# Mutations in an antibody Fv designed against an autophagy-related protein from Euplotes crassus

The binder covered a surface of the Euplotes crassus autophagy-related protein made up of one helix, a neighbouring strand and the adjoining loops. The helix presented acidic and basic side chains interspersed with leucines, while the strand was largely hydrophobic.

Target sequence: MEDYKSGPLATRKAASKKATDKFPSKIPIICQKSTSSVLPSLAKSKFLIPKSLEVLEFERLIRKRISLDEREAIFFLINGKIMPRKDSTMEQVYEKEKDEDGFLYVIYTEENFIG

Starting Fv: VH: QVQLQESGPGLVKPSETLSLTCAVSGHSISSVPEYGWIRQPPGRGLEWIGSITDNGNSYTNPSLKSRATISVDTSKNQFSLKLNSVTAADTAVYYCAREGDYTIYLAYWGQGTLVTVSS VL: DIQLTQSPSFLSASVGDRVTIICRASQGIYKFLAWYQQKPGKAPKLLIYAASILQSGVPSRFSGSGSGTEFTLTISSLQPEDFATYYCQQSYSNIQTFGQGTKVEIK

Modelled complex:
Amino acid sequence: MEDYKSGPLATRKAASKKATDKFPSKIPIICQKSTSSVLPSLAKSKFLIPKSLEVLEFERLIRKRISLDEREAIFFLINGKIMPRKDSTMEQVYEKEKDEDGFLYVIYTEENFIG
Amino acid sequence: QVQLQESGPGLVKPSETLSLTCAVSGHSISSVPEYGWIRQPPGRGLEWIGSITDNGNSYTNPSLKSRATISVDTSKNQFSLKLNSVTAADTAVYYCAREGDYTIYLAYWGQGTLVTVSS
Amino acid sequence: DIQLTQSPSFLSASVGDRVTIICRASQGIYKFLAWYQQKPGKAPKLLIYAASILQSGVPSRFSGSGSGTEFTLTISSLQPEDFATYYCQQSYSNIQTFGQGTKVEIK
């Protein structure tokens, strides 16, 4: 898995700012598989998502990209540890949990860390 | 600029195989996760035929599952539909389509090609 | 399979009217519904996705709402170029389906 935080903060900030300046109604997201997960990897990790999209709808996008049906388990972790509410808007999650570089970092896994 | 173009025979005889190809331009076919085939009989509504992902996984309409095969040729930047054992009921305009960049909905469509099944 | 039923199947309205089209799903599909416009001889055009999000380049007179089993497409002030057939489509399931269509004629 590619480490998107390995580069200089200023470079990462410039990248996210370029995206949000060009598309102010959208949110820049980095979404990757948990390193311990057996789920399929995404072909692309960078996403530009409408602010009004709900977490559940973003989850369906990821399920489709990795060919999971609705019965197979998937869990999102924001910043590797926070499970977002499915009916929150992506804007709500982004404003609360975005990285200082301006990206929202999401990992997915088949394991429920609470259980 | 994203463009999709269907091609194939406009006339197919009953019991034969309908074969169509969708040429993709403006991007590499492997850079987008899903493409689909949709058809529309003359004067009727849209019917989803099936979809294929960049992983080669496919889903087809259960009413067509045994007859429809969708495949990808990344070297030619194309994806294809084969529909076996056609009848007059398979006469339709056939569209290829692709998902939007960050959505599960079909944002890009070809112009469509009429395929007539007739003796 | 998830069946989508549109109502009405046909309507006729005047320029400036508010037009409402309903799509009903045979089971809950949350907000995984899109609306398409198709003009005669043309491919469908995506208008609205995720039940309510307007596709880029689509006029603001189009709006969508709903969740679960009932969804609405609204055209707030019908224009002559809105003569078309409108389709809903669900993508909750990997087996996708379309509604039967609603033909809108301008008086």
């Amino acid at each position: 898995m590619e480490d998107y935080k390995s580069g200089p903060l200023a470079t990462r900030k410039a990248a996210s700012k370029k995206a949000t300046d060009k598309f102010p109604s959208k949110i820049p997201i980095i979404c990757q598989k948990s390193t311990s997960s057996v789920l399929p990897s995404l072909a692309k990790s960078k996403f530009l998502i409408p602010k009004s999209l709900e977490v559940l709808e973003f989850e369906r996008l990821i399920r489709k990209r990795i060919s999971l049906d609705e019965r197979e388990a998937i869990f999102f972790l924001i910043n590797g540890k926070i499970m977002p509410r499915k009916d929150s808007t992506m804007e709500q999650v982004y404003e609360k949990e975005k990285d200082e570089d301006g990206f929202l970092y999401v990992i997915y896994t088949e394991e429920n860390f609470i259980g | 600029q994203v463009q999709l173009q269907e091609s194939g025979p406009g006339l197919v005889k009953p019991s034969e195989t309908l074969s169509l190809t969708c040429a993709v331009s403006g991007h590499s076919i492997s850079s987008v996760p899903e493409y689909g085939w949709i058809r529309q009989p003359p004067g009727r509504g849209l019917e989803w035929i099936g979809s294929i992902t960049d992983n080669g996984n496919s889903y087809t309409n259960p009413s067509l599952k045994s007859r429809a095969t969708i495949s990808v040729d990344t070297s030619k930047n194309q994806f294809s539909l084969k529909l076996n054992s056609v009848t007059a009921a398979d006469t339709a305009v056939y569209y290829c389509a692709r998902e939007g960049d960050y959505t599960i909905y079909l944002a890009y469509w070809g112009q469509g090609t009429l395929v007539t099944v007739s003796s | 399979d998830i069946q989508l039923t549109q109502s009405p199947s046909f309507l006729s309205a005047s320029v400036g009217d508010r037009v409402t089209i309903i799509c009903r799903a045979s089971q809950g599909i949350y907000k995984f519904l899109a609306w398409y416009q198709q003009k005669p001889g043309k491919a469908p055009k995506l208008l609205i996705y995720a039940a309510s999000i307007l596709q880029s380049g689509v006029p603001s007179r189009f709006s969508g709402s709903g969740s679960g089993t009932e969804f609405t497409l609204t055209i707030s002030s019908l224009q002559p170029e809105d003569f078309a057939t409108y389709y809903c489509q669900q993508s909750y399931s990997n087996i996708q389906t379309f509604g039967q269509g609603t033909k809108v004629e301008i008086k």

Numbering is sequential along each chain and follows no antibody scheme. Binder residues are marked VH or VL, and unmarked residues belong to the target. All structures and binding outcomes were predicted by computer, and none was measured.

In the starting model, VH Glu34 formed a salt bridge with Lys64, and VH Glu99 paired with both Lys64 and Arg65. CDR-H3 reached across the helix and strand, CDR-L1 lay over Glu54, Leu56 and Glu57, and CDR-L3 hydrogen-bonded to Arg60.

## 1. VH threonine 53 to isoleucine and VL phenylalanine 32 to isoleucine

VH Thr53, in CDR-H2, grazed Ser67, while VL Phe32, in CDR-L1, rested against Leu56, Glu57 and Arg60. Together the substitutions were predicted to reduce affinity sharply, and the starting design remained the running best.

The variant could not be placed on the target reliably. A β-branched isoleucine may have covered the helix less well than the flat ring, but the effects of the two mutations could not be separated.

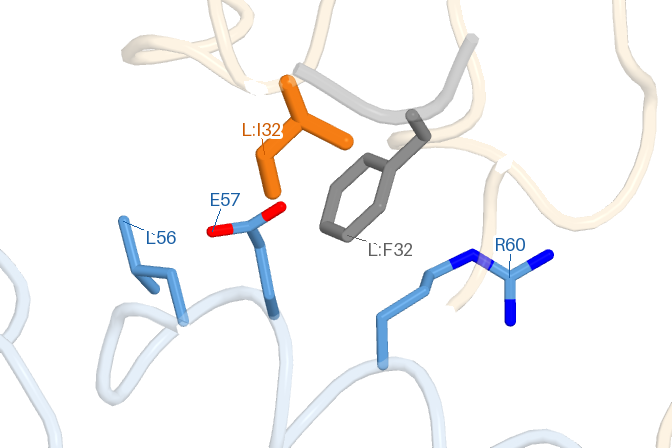
VL phenylalanine 32 to isoleucine, with the old side chain in gray, the new one in orange, and target Leu56, Glu57 and Arg60 in blue. The close-ups each come from a single predicted structure, whose polar contacts are dashed; only those that persist from model to model count as bonds in the text.

## 2. VL phenylalanine 32 to glutamine

The ring lying on Leu56, Glu57 and Arg60 was exchanged for a polar amide. Carrying this mutation alone, the binder was expected to attach far less firmly, and the change was dropped.

No dependable bound structure emerged. The starting interface probably relied on packing here that a flexible glutamine could not supply.

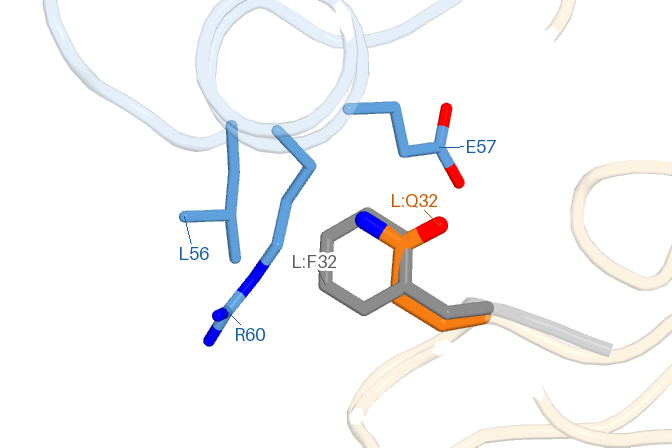
VL phenylalanine 32 to glutamine, beside target Leu56, Glu57 and Arg60.

## 3. VH asparagine 55 to glutamine

VH Asn55, in CDR-H2, made only glancing contact with Arg65. Modelling the longer amide suggested essentially unchanged binding, so the running best was retained.

VH Gln55 had no stable contact with the target, which implied that the original touch on Arg65 had contributed little.

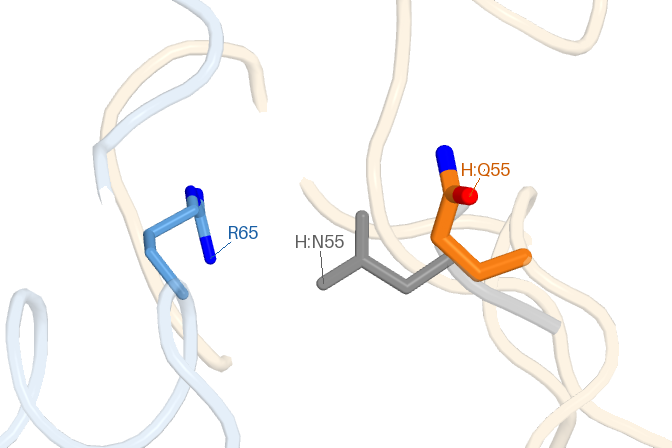
VH asparagine 55 to glutamine, near target Arg65.

## 4. VL phenylalanine 32 to leucine and VL isoleucine 53 to tyrosine

VL Phe32 covered Leu56, Glu57 and Arg60, and VL Ile53, in CDR-L2, leaned on target Leu53. The double variant was a much weaker predicted hit than the running best and was set aside.

VL Leu32 reached the same helix residues, whereas VL Tyr53 only brushed Ser52, Glu54 and Thr89. VH Ile104 lost its packing and backbone hydrogen bond with Lys64, and VL Tyr49 left Pro50. In exchange, VH Tyr102 met Ile49, VH Ile104 met Arg60, and VH Tyr105 hydrogen-bonded to Glu57. These scattered changes suggested a less favorable seating of the Fv, which either mutation could have caused.

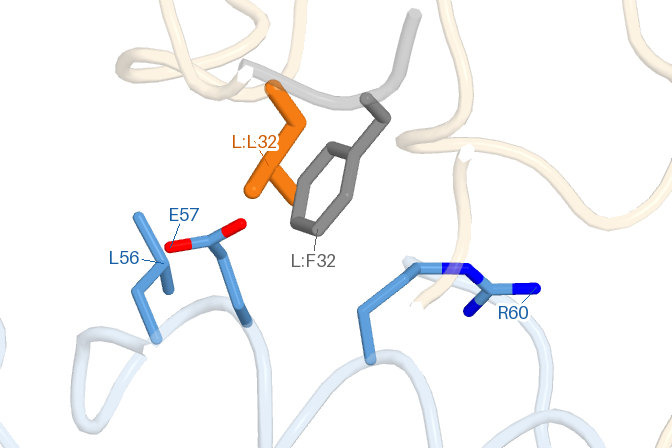
VL phenylalanine 32 to leucine, with target Leu56, Glu57 and Arg60.

## 5. VL isoleucine 53 to asparagine

This mutation put a small polar side chain where VL Ile53 had made hydrophobic contact with target Leu53. When it was applied, computed binding stayed about flat, and the running best did not change.

VL Asn53 hydrogen-bonded to Ser52. Elsewhere, VH Asn55 gained a hydrogen bond to Ser67 and VH Ile104 contacted Arg60, while VL Ser91 lost its bond to Lys64. The gains and losses appeared to balance.

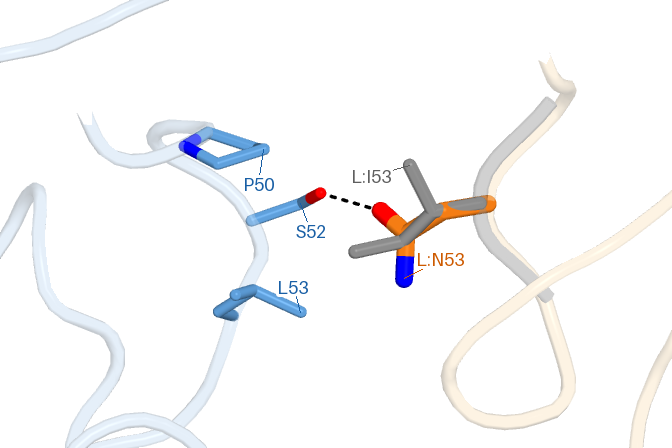
VL isoleucine 53 to asparagine, beside target Pro50, Ser52 and Leu53.

## 6. VL phenylalanine 32 to threonine and VL tyrosine 92 to phenylalanine

VL Phe32 sat on Leu56, Glu57 and Arg60, and VL Tyr92, in CDR-L3, bonded to Arg60 through its backbone. With both mutations, the modelled binder held the target far less firmly, and neither was kept.

The binding geometry was uncertain. Removing a tyrosine hydroxyl need not break a backbone bond, so lost packing at VL position 32 was a plausible cause in this background, although the variant did not isolate it.

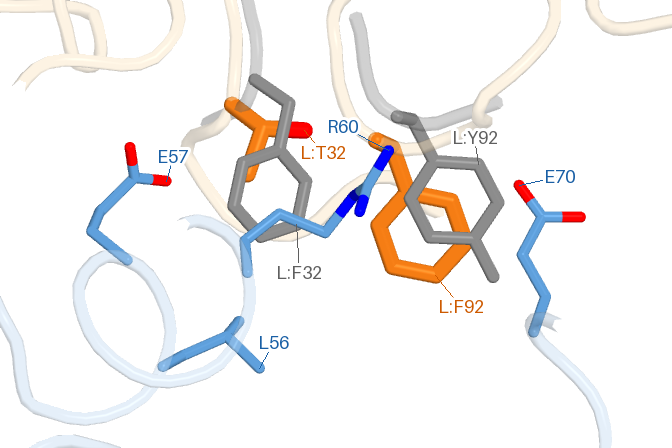
VL phenylalanine 32 to threonine and VL tyrosine 92 to phenylalanine, with target Leu56, Glu57, Arg60 and Glu70.

## 7. VL phenylalanine 32 to aspartate

A short acidic side chain replaced the ring against Leu56, Glu57 and Arg60. The substitution greatly reduced predicted affinity and was discarded.

No reliable complex was obtained. Besides giving up packing surface, aspartate may have been repelled by Glu57.

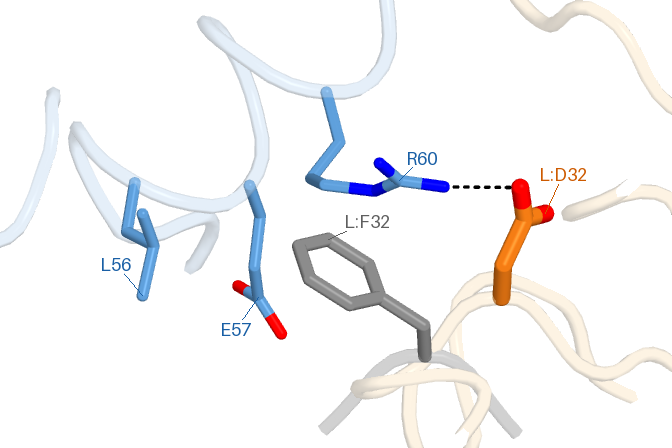
VL phenylalanine 32 to aspartate, next to target Leu56, Glu57 and Arg60.

## 8. VL tyrosine 92 to lysine

VL Tyr92 engaged Arg60 through a backbone hydrogen bond. Carrying lysine there, the binder was predicted to attach more firmly, and this variant became the running best.

VL Lys92 preserved the backbone bond and added a salt bridge with Glu70. Hydrogen bonds also appeared from VH Asn55 to Ser67 and from VL Tyr30 to Glu54. The long, positive side chain probably helped by reaching an acidic loop residue without disturbing the hold on Arg60.

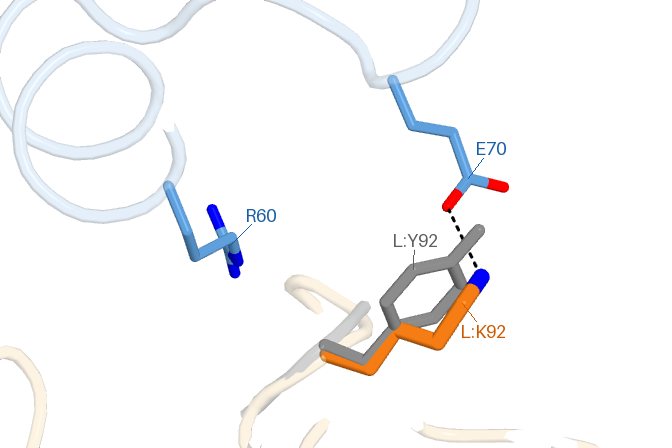
VL tyrosine 92 to lysine, with target Arg60 and Glu70.

## 9. VH tyrosine 102 to methionine

VH Tyr102, in CDR-H3, lay against Phe47 and Leu48 on the strand. Modelling methionine there suggested much poorer binding than the running best, and the mutation was not adopted.

VH Met102 contacted Phe47 and Ile49, VH Ile104 gained contact with Arg60, and VL Tyr49 lost Pro50. Hydrophobic contact alone was apparently insufficient here, perhaps because the strand backbone and nearby lysines favored a side chain with a polar group.

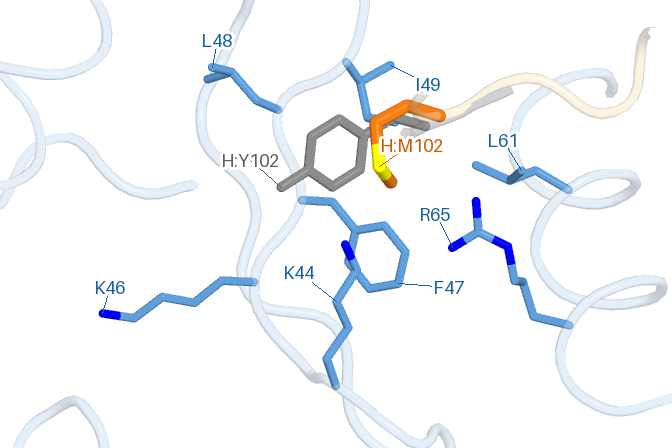
VH tyrosine 102 to methionine, among target residues including Lys44, Phe47, Leu48 and Ile49.

## 10. VH serine 31 to glutamate

In the running best, VH Ser31 of CDR-H1 only skimmed Lys44. The glutamate variant was a comparable predicted hit and was not carried forward.

VH Glu31 found no lasting partner, and the bond from VH Asn55 to Ser67 disappeared. Placing an acid near Lys44 thus produced no salt bridge, possibly because the side chain stayed in solvent.

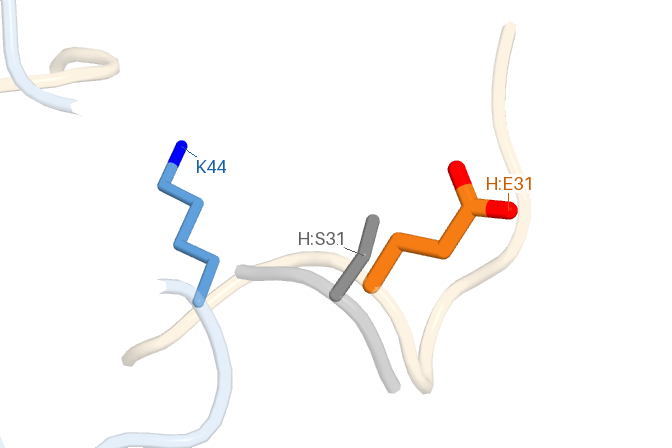
VH serine 31 to glutamate, near target Lys44.

## 11. VH threonine 103 to aspartate and VL lysine 31 to histidine

VH Thr103, in CDR-H3, made a backbone hydrogen bond to Arg65. VL Lys31, in CDR-L1, lay along Glu54 and Glu57 and formed a salt bridge with the former. When both mutations were applied, predicted binding fell steeply, and the running best stood.

The model gave no trustworthy placement. Histidine, being shorter and mostly neutral, would probably weaken the salt bridge, and aspartate might have disturbed CDR-H3, but neither effect was tested alone.

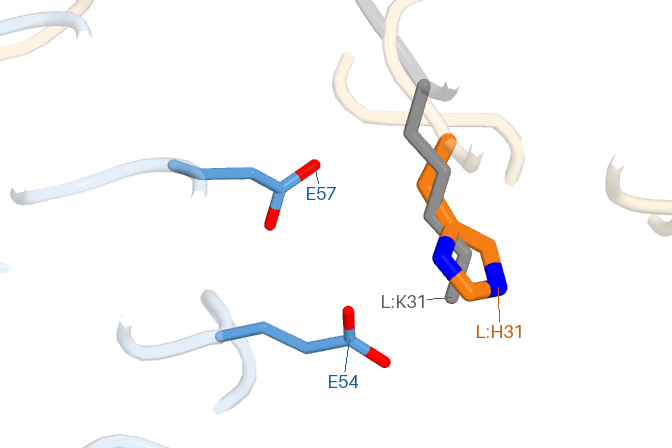
VL lysine 31 to histidine, beside target Glu54 and Glu57.

## 12. VH serine 31 to glycine and VH asparagine 57 to arginine

VH Ser31 lightly touched Lys44, and VH Asn57, in CDR-H2, hydrogen-bonded to Ser67. With these mutations, the modelled binder held the target more firmly, and both entered the running best.

VH Arg57 lay against Ser67 and bonded to its backbone, while VH Gly31 grazed Ala43 and Lys44. The backbone of VH Gly100 gained a hydrogen bond to Arg65, and VH Glu34 lost its packing on Lys64. The reach of arginine or the flexibility of glycine could have improved the fit, and the gain could be assigned only to the pair.

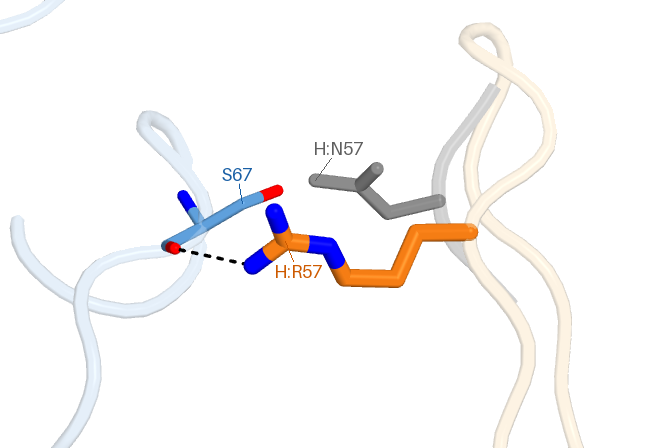
VH asparagine 57 to arginine, with target Ser67.

## 13. VH tyrosine 102 to aspartate

The CDR-H3 ring resting on Phe47 and Leu48 was replaced by a small acid. The substitution enhanced predicted affinity and was carried into the running best.

VH Asp102 kept contact with Phe47, formed a salt bridge with Lys44 and hydrogen-bonded to the backbone of Leu48. Methionine had offered neither polar interaction, so charge and hydrogen bonding seemed to matter more here than bulk.

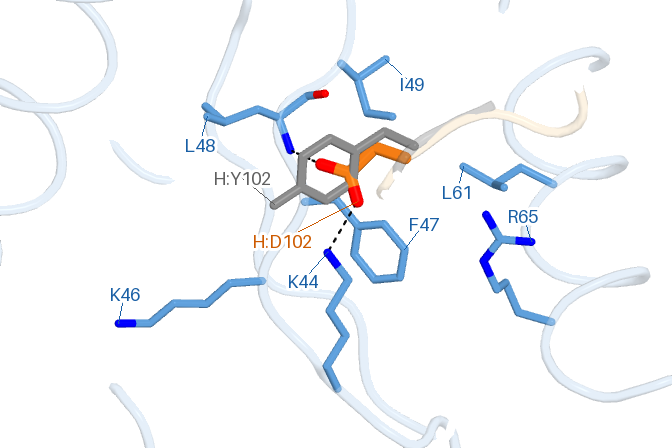
VH tyrosine 102 to aspartate, among target residues including Lys44, Phe47 and Leu48.

## 14. VL phenylalanine 32 to threonine

In the updated running best, VL Phe32 touched Glu57 and Arg60. Carrying threonine instead, the binder was expected to attach about as firmly, and phenylalanine was retained.

VL Thr32 hydrogen-bonded to Glu57, which may have offset the lost packing. The same mutation had accompanied a large predicted loss in variant 6. The mutations adopted since then may have lessened dependence on the ring, although the second mutation in variant 6 prevented a clean comparison.

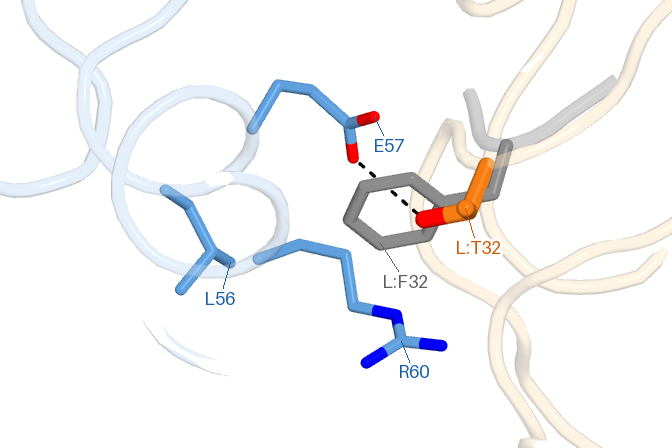
VL phenylalanine 32 to threonine, beside target Leu56, Glu57 and Arg60.

## 15. VL glutamine 96 to glutamate

VL Gln96, in CDR-L3, made marginal contact with Lys64. Modelling its acidic counterpart suggested little change in binding, and the running best stayed as it was.

VL Glu96 did form a salt bridge with Lys64. That lysine was already paired with VH Glu34 and VH Glu99, so a further acid may have gained only enough to repay the cost of shedding water.

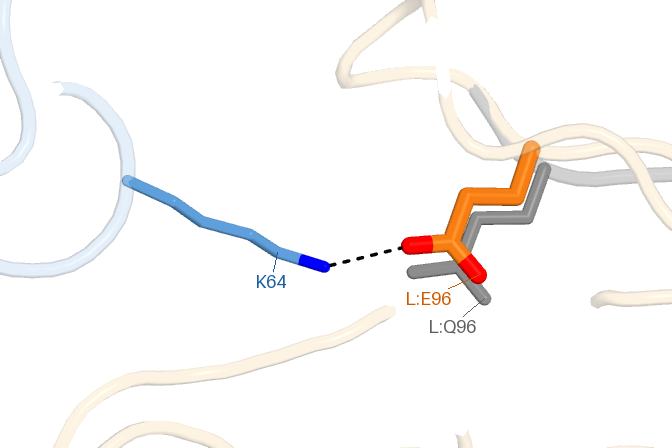
VL glutamine 96 to glutamate, with target Lys64.

## 16. VH aspartate 101 to methionine and VH isoleucine 104 to arginine

Within CDR-H3, VH Asp101 brushed Lys44 and Arg65, and VH Ile104 nestled against Leu61 and Lys64. The double variant was a far weaker predicted hit than the running best and was rejected.

Its contacts could not be assigned with confidence. Removing an acid and adding a base beside this basic surface probably caused repulsion, and arginine may also have spoiled the packing on Leu61. The share due to each mutation remained unknown.

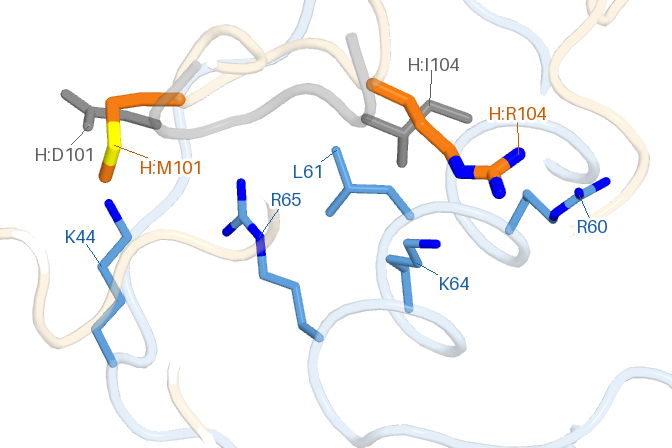
VH isoleucine 104 to arginine and VH aspartate 101 to methionine, with target Lys44, Arg60, Leu61, Lys64 and Arg65.

## Final design

The best design overall was variant 13, which combined VL tyrosine 92 to lysine, VH serine 31 to glycine, VH asparagine 57 to arginine and VH tyrosine 102 to aspartate. It was predicted to bind far better than the starting Fv, and its interface was modelled with confidence.

Final Fv: VH: QVQLQESGPGLVKPSETLSLTCAVSGHSISGVPEYGWIRQPPGRGLEWIGSITDNGRSYTNPSLKSRATISVDTSKNQFSLKLNSVTAADTAVYYCAREGDDTIYLAYWGQGTLVTVSS VL: DIQLTQSPSFLSASVGDRVTIICRASQGIYKFLAWYQQKPGKAPKLLIYAASILQSGVPSRFSGSGSGTEFTLTISSLQPEDFATYYCQQSKSNIQTFGQGTKVEIK

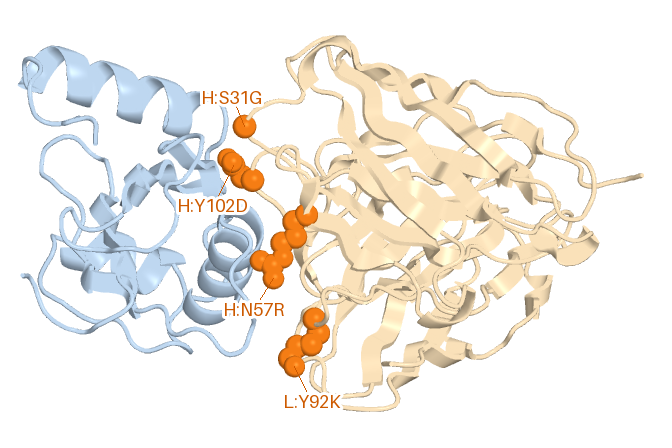
The whole final complex, with the target in pale blue, the binder in pale orange and the side chains that differ from the start as orange spheres.

## What the predictions favored

On the helix, the favored design met Lys64 and Arg65 with the acids VH Glu34 and VH Glu99, supported by nonpolar packing from VH Pro33 and VH Ile104 and a backbone bond from VH Thr103. CDR-L3 held Arg60, largely through backbone bonds. VL Tyr30 and the positive VL Lys31 engaged Glu54, while VL Tyr49 and VL Ile53 covered Pro50. Phenylalanine was the safest choice at VL position 32, with threonine matching it only in the improved background.

Predicted gains came from polar partners around this core: a short acid at VH position 102 for Lys44 and the Leu48 backbone, arginine at VH position 57 together with glycine at VH position 31, and lysine at VL position 92. That lysine's salt bridge with Glu70 was absent from the final model, so its lasting role was less certain.

The predictions argued against methionine at VH position 102 and, in the starting background, glutamine or aspartate at VL position 32. They also disfavored the paired changes that removed VL Lys31 or put arginine at VH position 104. Extra acids at VH position 31 and VL position 96 brought no benefit, suggesting that a new charge needed a target partner both within reach and not already satisfied.